The site on this dihydrofolate reductase poses a mixed chemical problem. Oily side chains lie beside charged ones and exposed loop backbone, so a binder must displace water from some groups while leaving others suitable partners. Every structure and binding outcome described here is computed, not measured.

Target sequence: MSDASAATAPAVRIGLVWAEAHGGVIGAGGGMPWHVPEDLAHFKAVTLGAPVVMGRKTWDSLPERFRPLPGRANVVVTRQGDWAADGAQRAGSLDEALALAVDGAEAPGDALRVWVIGGGELFQQALPRADRLEVTELDLDVAGDAFAPERGPEWRVAAVEPAASGNEPRWHTSRSGVRYRFLTLER

Starting minibinder, 63 residues: MLDIEEVVEELKEEFNAEVFAEKVKDENGEEEEYFIAIKKKGGPYLAKLLVDEDENALGISYR

Structure prediction before any mutation:
């Protein structure tokens, strides 16, 4: 099949962003068993200026004082039909959330980038639709009960920061002592 | 104007949690920002935030 994307489909490009420890651990006991403050700046750099899509639990995890996330349309996916919050758009499904993001766009000639920011159920729903992952990999072994979605072999590492030294991975070191790196995966 | 001590106490009550704050400079070394971590007593971090002096949440880390 030839490239028909410019002629027939809305130009929505979906990215997912998360941090994980070895084994794909993204959480334990309703939270994160690590502290890597540098990932907060990375999250900002990845998502600022683009719509963010999240589940209701992720929205609820933000302190009331600090929501919505500024500089980004905040879309919350929930089956609760009467749910509303100042600063958020409600969507009943991922499909509706993407439609809301498209409708609110200023509609440049380029593809709209939308970021799914969690939680785990939404990552699983969104992964088949995504073309880019921004994964913060933590060089850390921890037990967990929440996991990143499994991805297939079609996902390729497009960038690693810091860049590898030959075959050797390189790591930033957090002020907390945890080593980490940023992976960009594409398909 | 951010009053970090007041914010920390408010968050402790909202989350029934330990809350830690650390003042930092932005990437250009010009603006002050705060890392704020909300940690369940004896447990994991519930939320982490990067906020500016105007109390805008610039970045988050969450489950």
């Amino acid at each position: 099949m030839s490239d028909a994307s410019a002629a027939t489909a809305p130009a929505v490009r979906i990215g997912l962003v998360w941090a994980e420890a070895h084994g794909g651990v993204i959480g334990a006991g309703g939270g994160m068993p690590w502290h890597v403050p540098e990932d907060l700046a990375h999250f900002k750099a990845v998502t600022l200026g683009a719509p963010v899509v999240m589940g209701r639990k992720t929205w609820d995890s933000l302190p009331e004082r600090f929501r919505p996330l500024p500089g980004r349309a905040n879309v919350v996916v929930t089956r609760q039909g009467d749910w509303a919050a100042d600063g958020a758009q409600r969507a009943g499904s991922l499909d509706e959330a993407l439609a809301l993001a498209v409708d609110g766009a200023e509609a440049p000639g380029d593809a709209l980038r939308v970021w799914v920011i969690g939680g785990g159920e939404l990552f699983q729903q969104a992964l088949p639709r995504a073309d880019r992952l921004e994964v913060t990999e933590l060089d850390l072994d921890v037990a967990g009960d929440a996991f990143a979605p499994e991805r297939g072999p079609e996902w390729r590492v497009a960038a690693v920061e810091p860049a590898a030294s030959g075959n050797e991975p390189r790591w930033h070191t957090s002020r907390s002592g945890v080593r980490y790196r940023f992976l960009t995966l594409e398909r | 104007m951010l009053d970090i001590e007041e914010v920390v106490e408010e968050l402790k009550e909202e989350f029934n949690a330990e809350v830690f704050a650390e003042k930092v400079k932005d990437e250009n070394g010009e603006e002050e920002e705060y890392f704020i971590a909300i940690k369940k007593k004896g447990g994991p971090y519930l939320a982490k935030l990067l906020v500016d002096e105007d109390e805008n949440a610039l970045g988050i880390s969450y489950r």

Each trial makes replacements in the baseline, the best binder so far.

## Trial 1

Q: Binder Pro44 touches target Gly31 and Met32, while Lys48 and Leu58 hydrogen-bond to target Trp34 and Arg72, respectively. Do Pro44 to Lys, Lys48 to Phe and Leu58 to Ser loosen the binder's hold?

A: No, the predicted hold is about the same, and the baseline stays. Both bonds disappear, but the new lysine reaches target Ala28 and binder Tyr45 hydrogen-bonds to target His35, perhaps compensating.

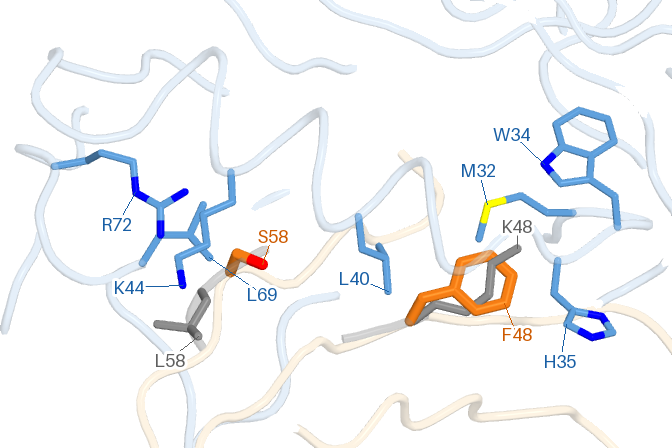
Lys48 to Phe and Leu58 to Ser (old gray, new orange) near target Trp34 and Arg72 (blue). Only one of the repeated predictions is pictured each time, with dashes for its possible hydrogen bonds; a bond that most other predictions lack is treated as absent in the text.

## Trial 2

Q: Binder Tyr45 pairs backbones with target Met32, Leu58 meets target Lys44, and Tyr62 contacts target Thr58 and Ile117. How do Tyr45 to Ile, Leu58 to Glu and Tyr62 to Val alter recognition?

A: Predicted recognition worsens. The glutamate forms a salt bridge with target Arg72, but the isoleucine only grazes the target and the valine lies against target Gly31. Lost tyrosine contacts probably outweigh the bridge.

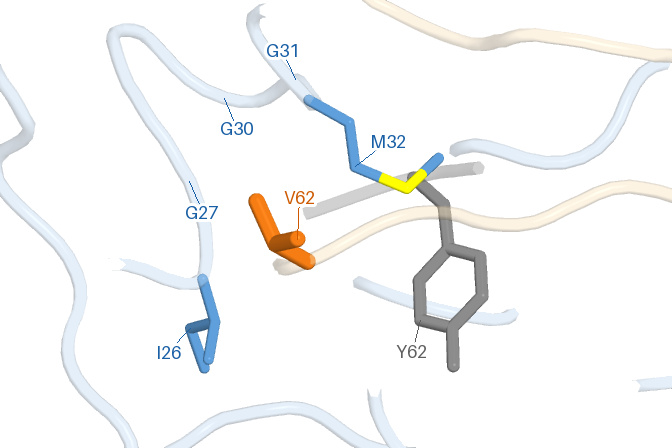
Tyr62 to Val near target Gly31, with the old binder overlaid on the new pose.

## Trial 3

Q: Binder Glu33, in strand 2, brushes target Lys44. Does Glu33 to Gln give better affinity than the baseline?

A: No, predicted affinity is about equal, so the baseline stands. Glutamine finds no steady partner, suggesting that this charge contributes little.

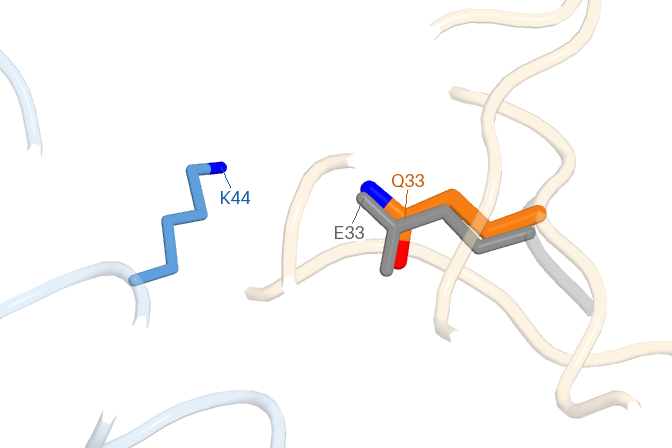
Glu33 to Gln beside target Lys44.

## Trial 4

Q: Binder Glu33 skims target Lys44, Phe35 covers target Pro37 and Leu40, and Tyr45 lies along target Met32, Trp34 and His35. How is binding affected by Glu33 to His, Phe35 to His and Tyr45 to Gln?

A: Very negatively, in the prediction. No reliable pose emerges. Making the aromatic positions more polar may weaken their packing.

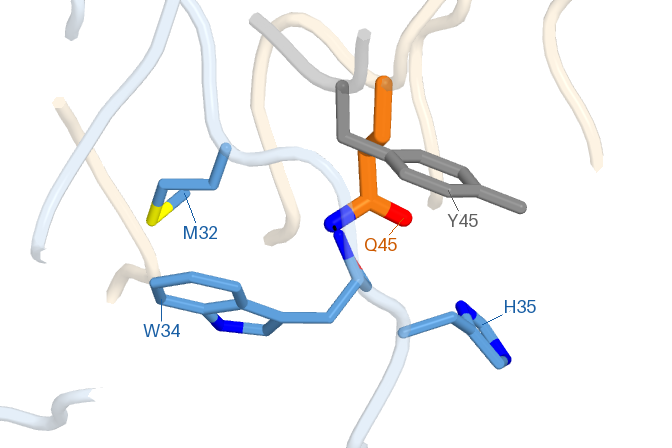
Tyr45 to Gln near target Met32, Trp34 and His35.

## Trial 5

Q: Binder Tyr45 contacts target Met32, Ala57 touches target Phe66, and Ile60 meets target Phe43, Leu62 and Leu69. Is binding lost with Tyr45 to Asn, Ala57 to Phe and Ile60 to Leu?

A: Yes, predicted binding declines. The pose is too uncertain to read contacts from. Losing the tyrosine ring may contribute, but that replacement is not isolated.

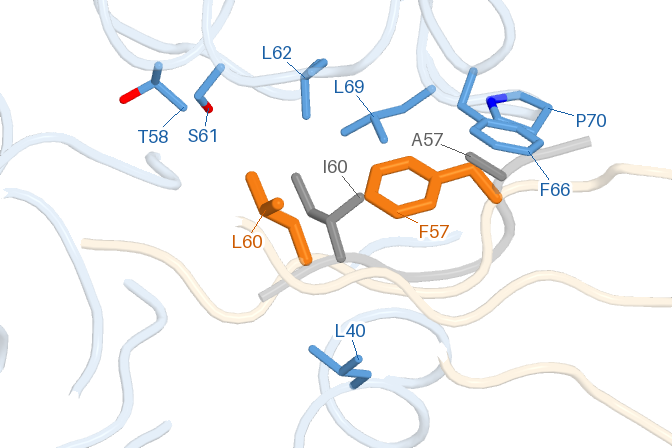
Ile60 to Leu and Ala57 to Phe near target Leu62, Phe66 and Leu69.

## Trial 6

Q: Binder Pro44 rests on target Gly31 and Met32, Glu55 pairs with target Arg65, and Gly59 grazes target Leu40, Phe43 and Lys44. Pro44 to Trp, Glu55 to Asp and Gly59 to Ile: keep or toss?

A: Toss; predicted binding worsens greatly. The binder cannot be placed reliably, so crowding by the larger side chains is only a possibility.

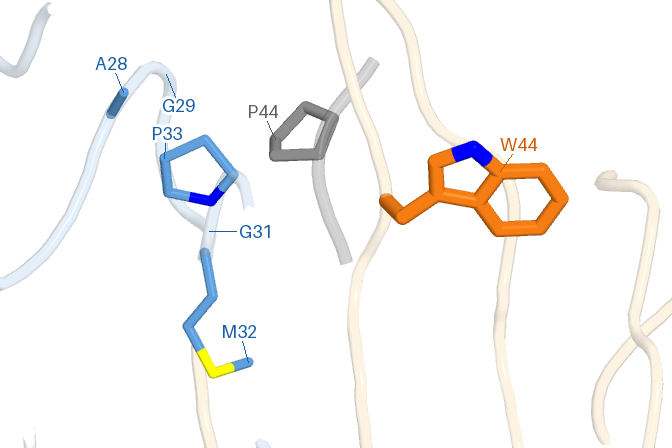
Pro44 to Trp, overlaid on the earlier pose, near target Gly31 and Met32.

## Trial 7

Q: In the binder's helix, Glu10 pairs with target Arg65 and Glu14 hydrogen-bonds to target Glu64's backbone. Leu49, in strand 3, covers target Pro63 and Phe66. Do Glu10 to Trp, Glu14 to Tyr and Leu49 to Ala reduce the hold?

A: Yes, the predicted hold is much weaker. No dependable pose results, plausibly because a salt bridge and nonpolar packing are removed together.

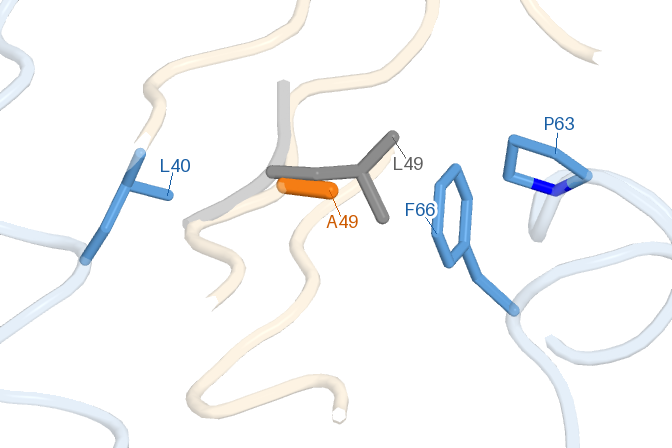
Leu49 to Ala, overlaid on the earlier pose, near target Pro63 and Phe66.

## Trial 8

Q: Binder Pro44 touches target Met32, Leu58 meets target Lys44, and Tyr62 hydrogen-bonds to target Ile117's backbone. How do Pro44 to Val, Leu58 to Gly and Tyr62 to Phe alter recognition?

A: Predicted recognition worsens sharply, leaving the pose uncertain. Glycine may loosen strand 4, and phenylalanine lacks tyrosine's hydrogen-bonding hydroxyl.

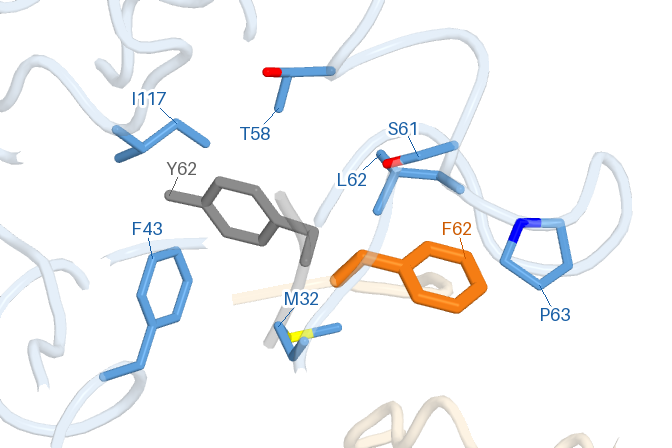
Tyr62 to Phe, overlaid on the earlier pose, near target Thr58 and Ile117.

## Trial 9

Q: Binder Ala57, in a loop, touches target Phe66 and bonds through its backbone to target Arg72. Does Ala57 to Leu give better affinity than the baseline?

A: Yes, far better predicted affinity, and this becomes the baseline. Leucine reaches target Leu62, Phe66 and Leu69, probably filling an oily hollow that alanine's methyl leaves open. As the sole replacement, it earns the credit.

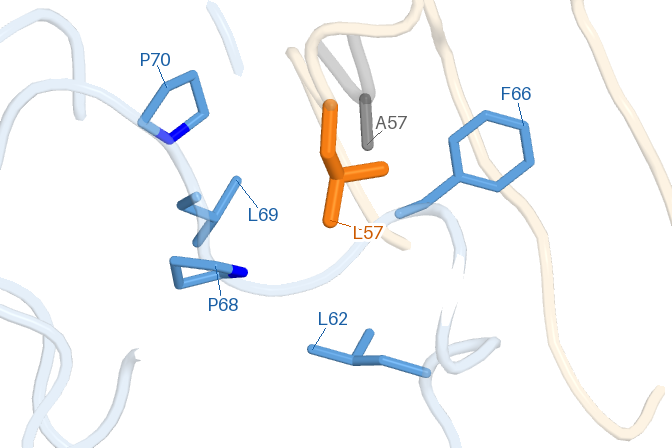
Ala57 to Leu among target Leu62, Phe66 and Leu69.

## Trial 10

Q: Binder Pro44 touches target Gly31 and Met32, Ala47 skims target Met32 and Ser61, and Ile60 meets target Phe43 and Leu62. How is binding affected by Pro44 to Asn, Ala47 to Leu and Ile60 to Phe?

A: Positively, by prediction, and all are carried forward. Asparagine hydrogen-bonds to target Ala28's backbone, leucine covers target Ser61, Leu62 and Pro63, and phenylalanine adds target Thr58, Leu69 and Ile117. Fuller packing probably helps, though the contributions cannot be separated.

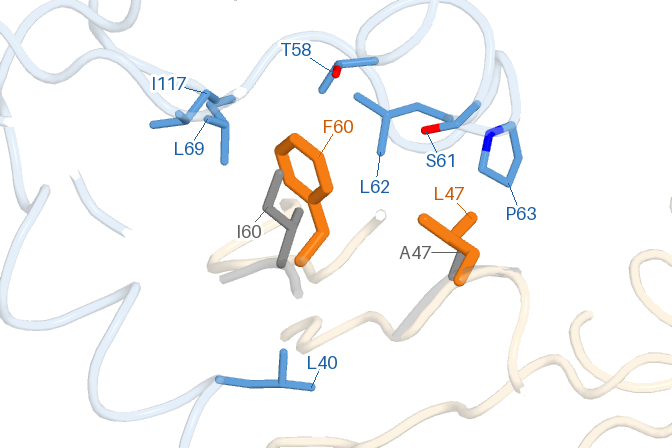
Ile60 to Phe and Ala47 to Leu near target Leu62, Pro63 and Ile117.

## Trial 11

Q: Binder Lys48, in strand 3, lies against target Met32 and Leu40 and hydrogen-bonds to target Trp34's backbone. Is binding lost with Lys48 to Tyr?

A: Yes, predicted binding declines steeply. Tyrosine keeps those contacts and adds target His35, but binder Tyr45 loses its packing against target Met32 and Trp34. The new side chain may disturb this neighbour, although phenylalanine was tolerated in trial 1, so ring size alone is a poor explanation.

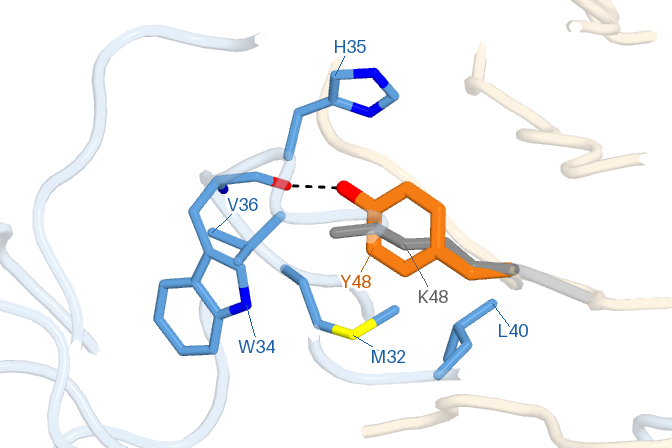
Lys48 to Tyr near target Met32, Trp34 and His35.

## Trial 12

Q: Binder Glu55 pairs with target Arg65, Leu57 contacts target Leu62, Phe66 and Leu69, and Leu58 touches target Lys44. Glu55 to Gly, Leu57 to Ala and Leu58 to Asp: keep or toss?

A: Toss; modelled binding worsens. Aspartate gains a salt bridge to target Lys44, but glycine forfeits the one to target Arg65, and alanine reaches only target Phe66. Reopening the hollow is a likely cost.

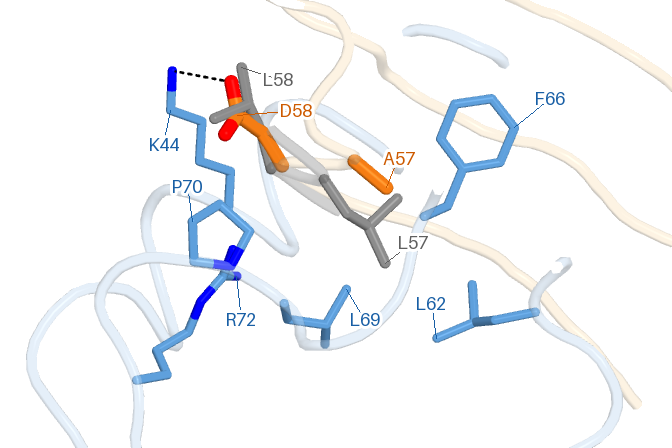
Leu57 to Ala and Leu58 to Asp near target Lys44 and Phe66.

## Trial 13

Q: Binder Glu22 pairs with target Arg175, Lys48 hydrogen-bonds to target Trp34, and Gly59 brushes target Phe43 and Leu69. Do Glu22 to Ile, Lys48 to Leu and Gly59 to Ala weaken the hold?

A: No, the predicted hold becomes firmer, giving a new baseline. Isoleucine rests against target Arg175, leucine against target Met32, His35 and Leu40, and alanine against target Leu40 and Phe43. Together they may improve packing while avoiding the cost of stripping water from charges.

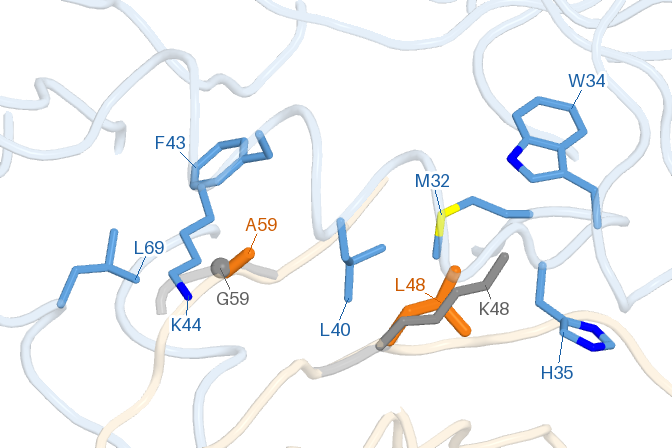
Lys48 to Leu and Gly59 to Ala near target Met32, Leu40 and Phe43.

## Trial 14

Q: Binder Leu11 touches target Pro63, Leu58 meets target Lys44 and Arg72, and Phe60 spans target Thr58, Leu62, Leu69 and Ile117. How do Leu11 to Ile, Leu58 to Thr and Phe60 to Ile alter recognition?

A: Predicted recognition becomes much worse. Binder positions 11 and 58 keep their partners, whereas Ile60 retains only target Leu62, making the missing ring the likeliest cause.

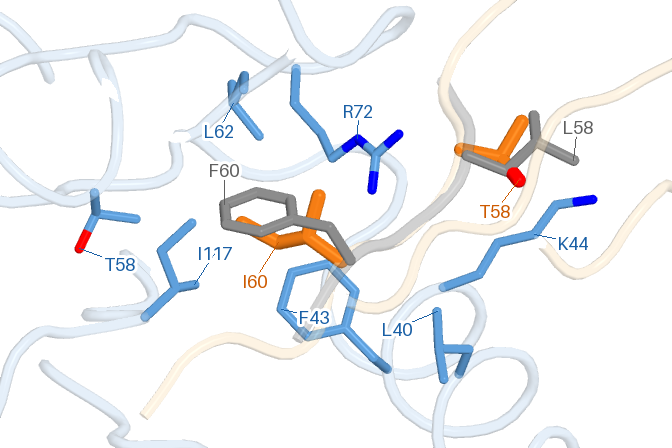
Phe60 to Ile and Leu58 to Thr near target Lys44, Leu62 and Ile117.

## Trial 15

Q: Binder Tyr45 lies along target Met32 and Trp34 and hydrogen-bonds to target His35. Does Tyr45 to Phe improve affinity?

A: No, expected affinity is about equal, and tyrosine stays. Phenylalanine loses that bond but still pairs backbones with target Met32 and covers target Trp34 and His35. The hydroxyl appears dispensable.

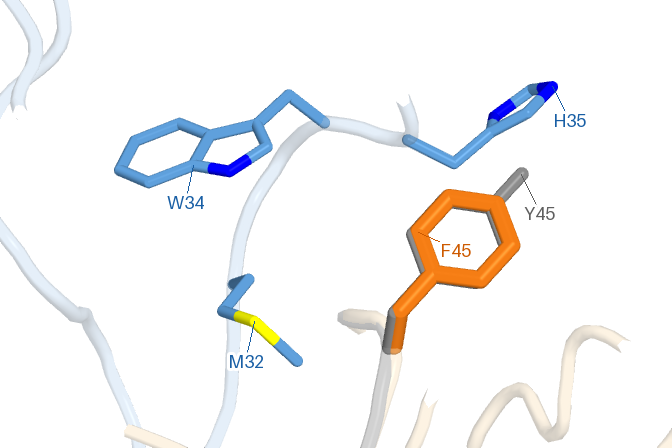
Tyr45 to Phe beside target Met32, Trp34 and His35.

## Trial 16

Q: Binder Val7 touches target Phe66, Ile22 meets target Arg175, and Ala59 faces target Leu40 and Phe43. How is binding affected by Val7 to Ala, Ile22 to Val and Ala59 to Gln?

A: Very negatively, as modelled. Valine keeps its partner, alanine loses target Phe66, and glutamine adds a hydrogen bond to target Thr47. The contacts do not fully explain the drop; placing a large polar group against an oily surface may be costly.

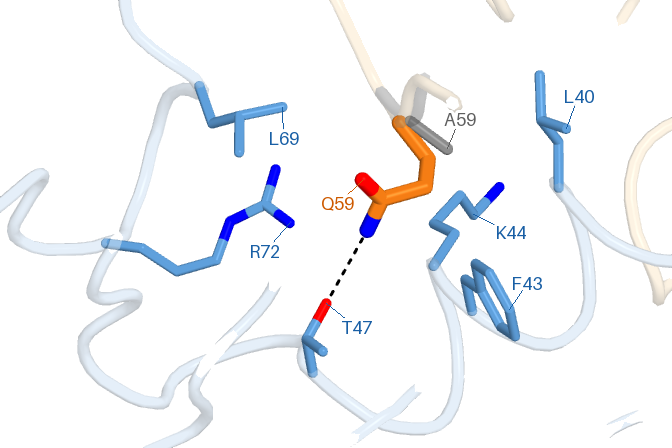
Ala59 to Gln near target Leu40, Phe43 and Thr47.

## Trial 17

Q: Binder Val51 touches target Phe66, Leu57 fills the adjoining hollow, and Leu58 meets target Lys44 and Arg72. Is binding lost with Val51 to Ile, Leu57 to Ala and Leu58 to Asp?

A: Yes, predicted binding falls greatly, and the pose shifts. Isoleucine keeps its partner and aspartate bridges to target Arg72, but alanine loses target Leu62 and Leu69. Again, a salt bridge seems unable to repay lost packing.

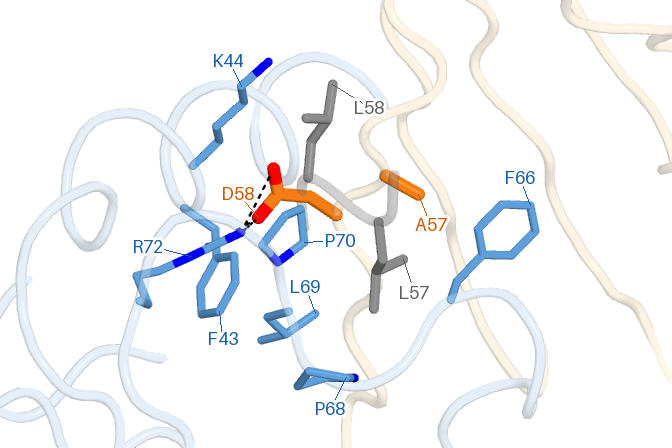
Leu57 to Ala and Leu58 to Asp near target Phe66, Leu69 and Arg72.

## What the predictions favor

The best design, from trial 13, is predicted to bind far better than the start. It carries Ile22, Asn44, Leu47, Leu48, Leu57, Ala59 and Phe60.

Final sequence: MLDIEEVVEELKEEFNAEVFAIKVKDENGEEEEYFIAIKKKGGNYLLLLLVDEDENLLAFSYR

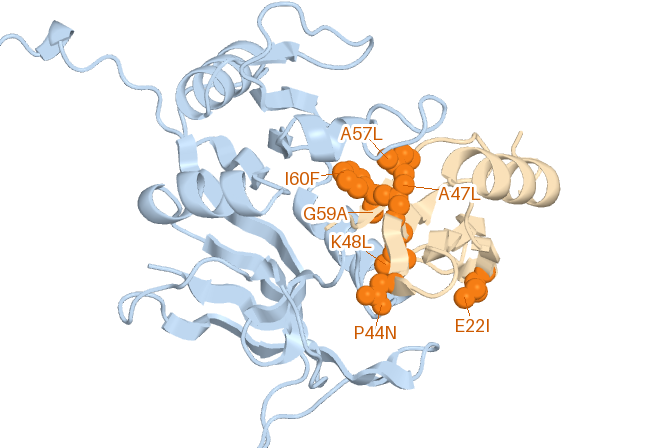
The final complex, with the target pale blue, the binder pale orange and replaced side chains as orange spheres.

The predictions favor well-fitted nonpolar side chains. The clearest case is leucine at binder position 57, against target Leu62, Phe66 and Leu69. Grouped replacements also support phenylalanine at 60, leucines at 47 and 48, alanine at 59, isoleucine at 22 and a hydrogen-bonding asparagine at 44. Binder position 45 appears to want an aromatic ring beside target Trp34 and His35, with or without a hydroxyl.

The predictions disfavor tyrosine at binder position 48 and alanine at 57. Less certainly, they warn against bulky residues at 59, smaller ones at 49, 60 or 62, and giving up packing elsewhere in exchange for a salt bridge at 58.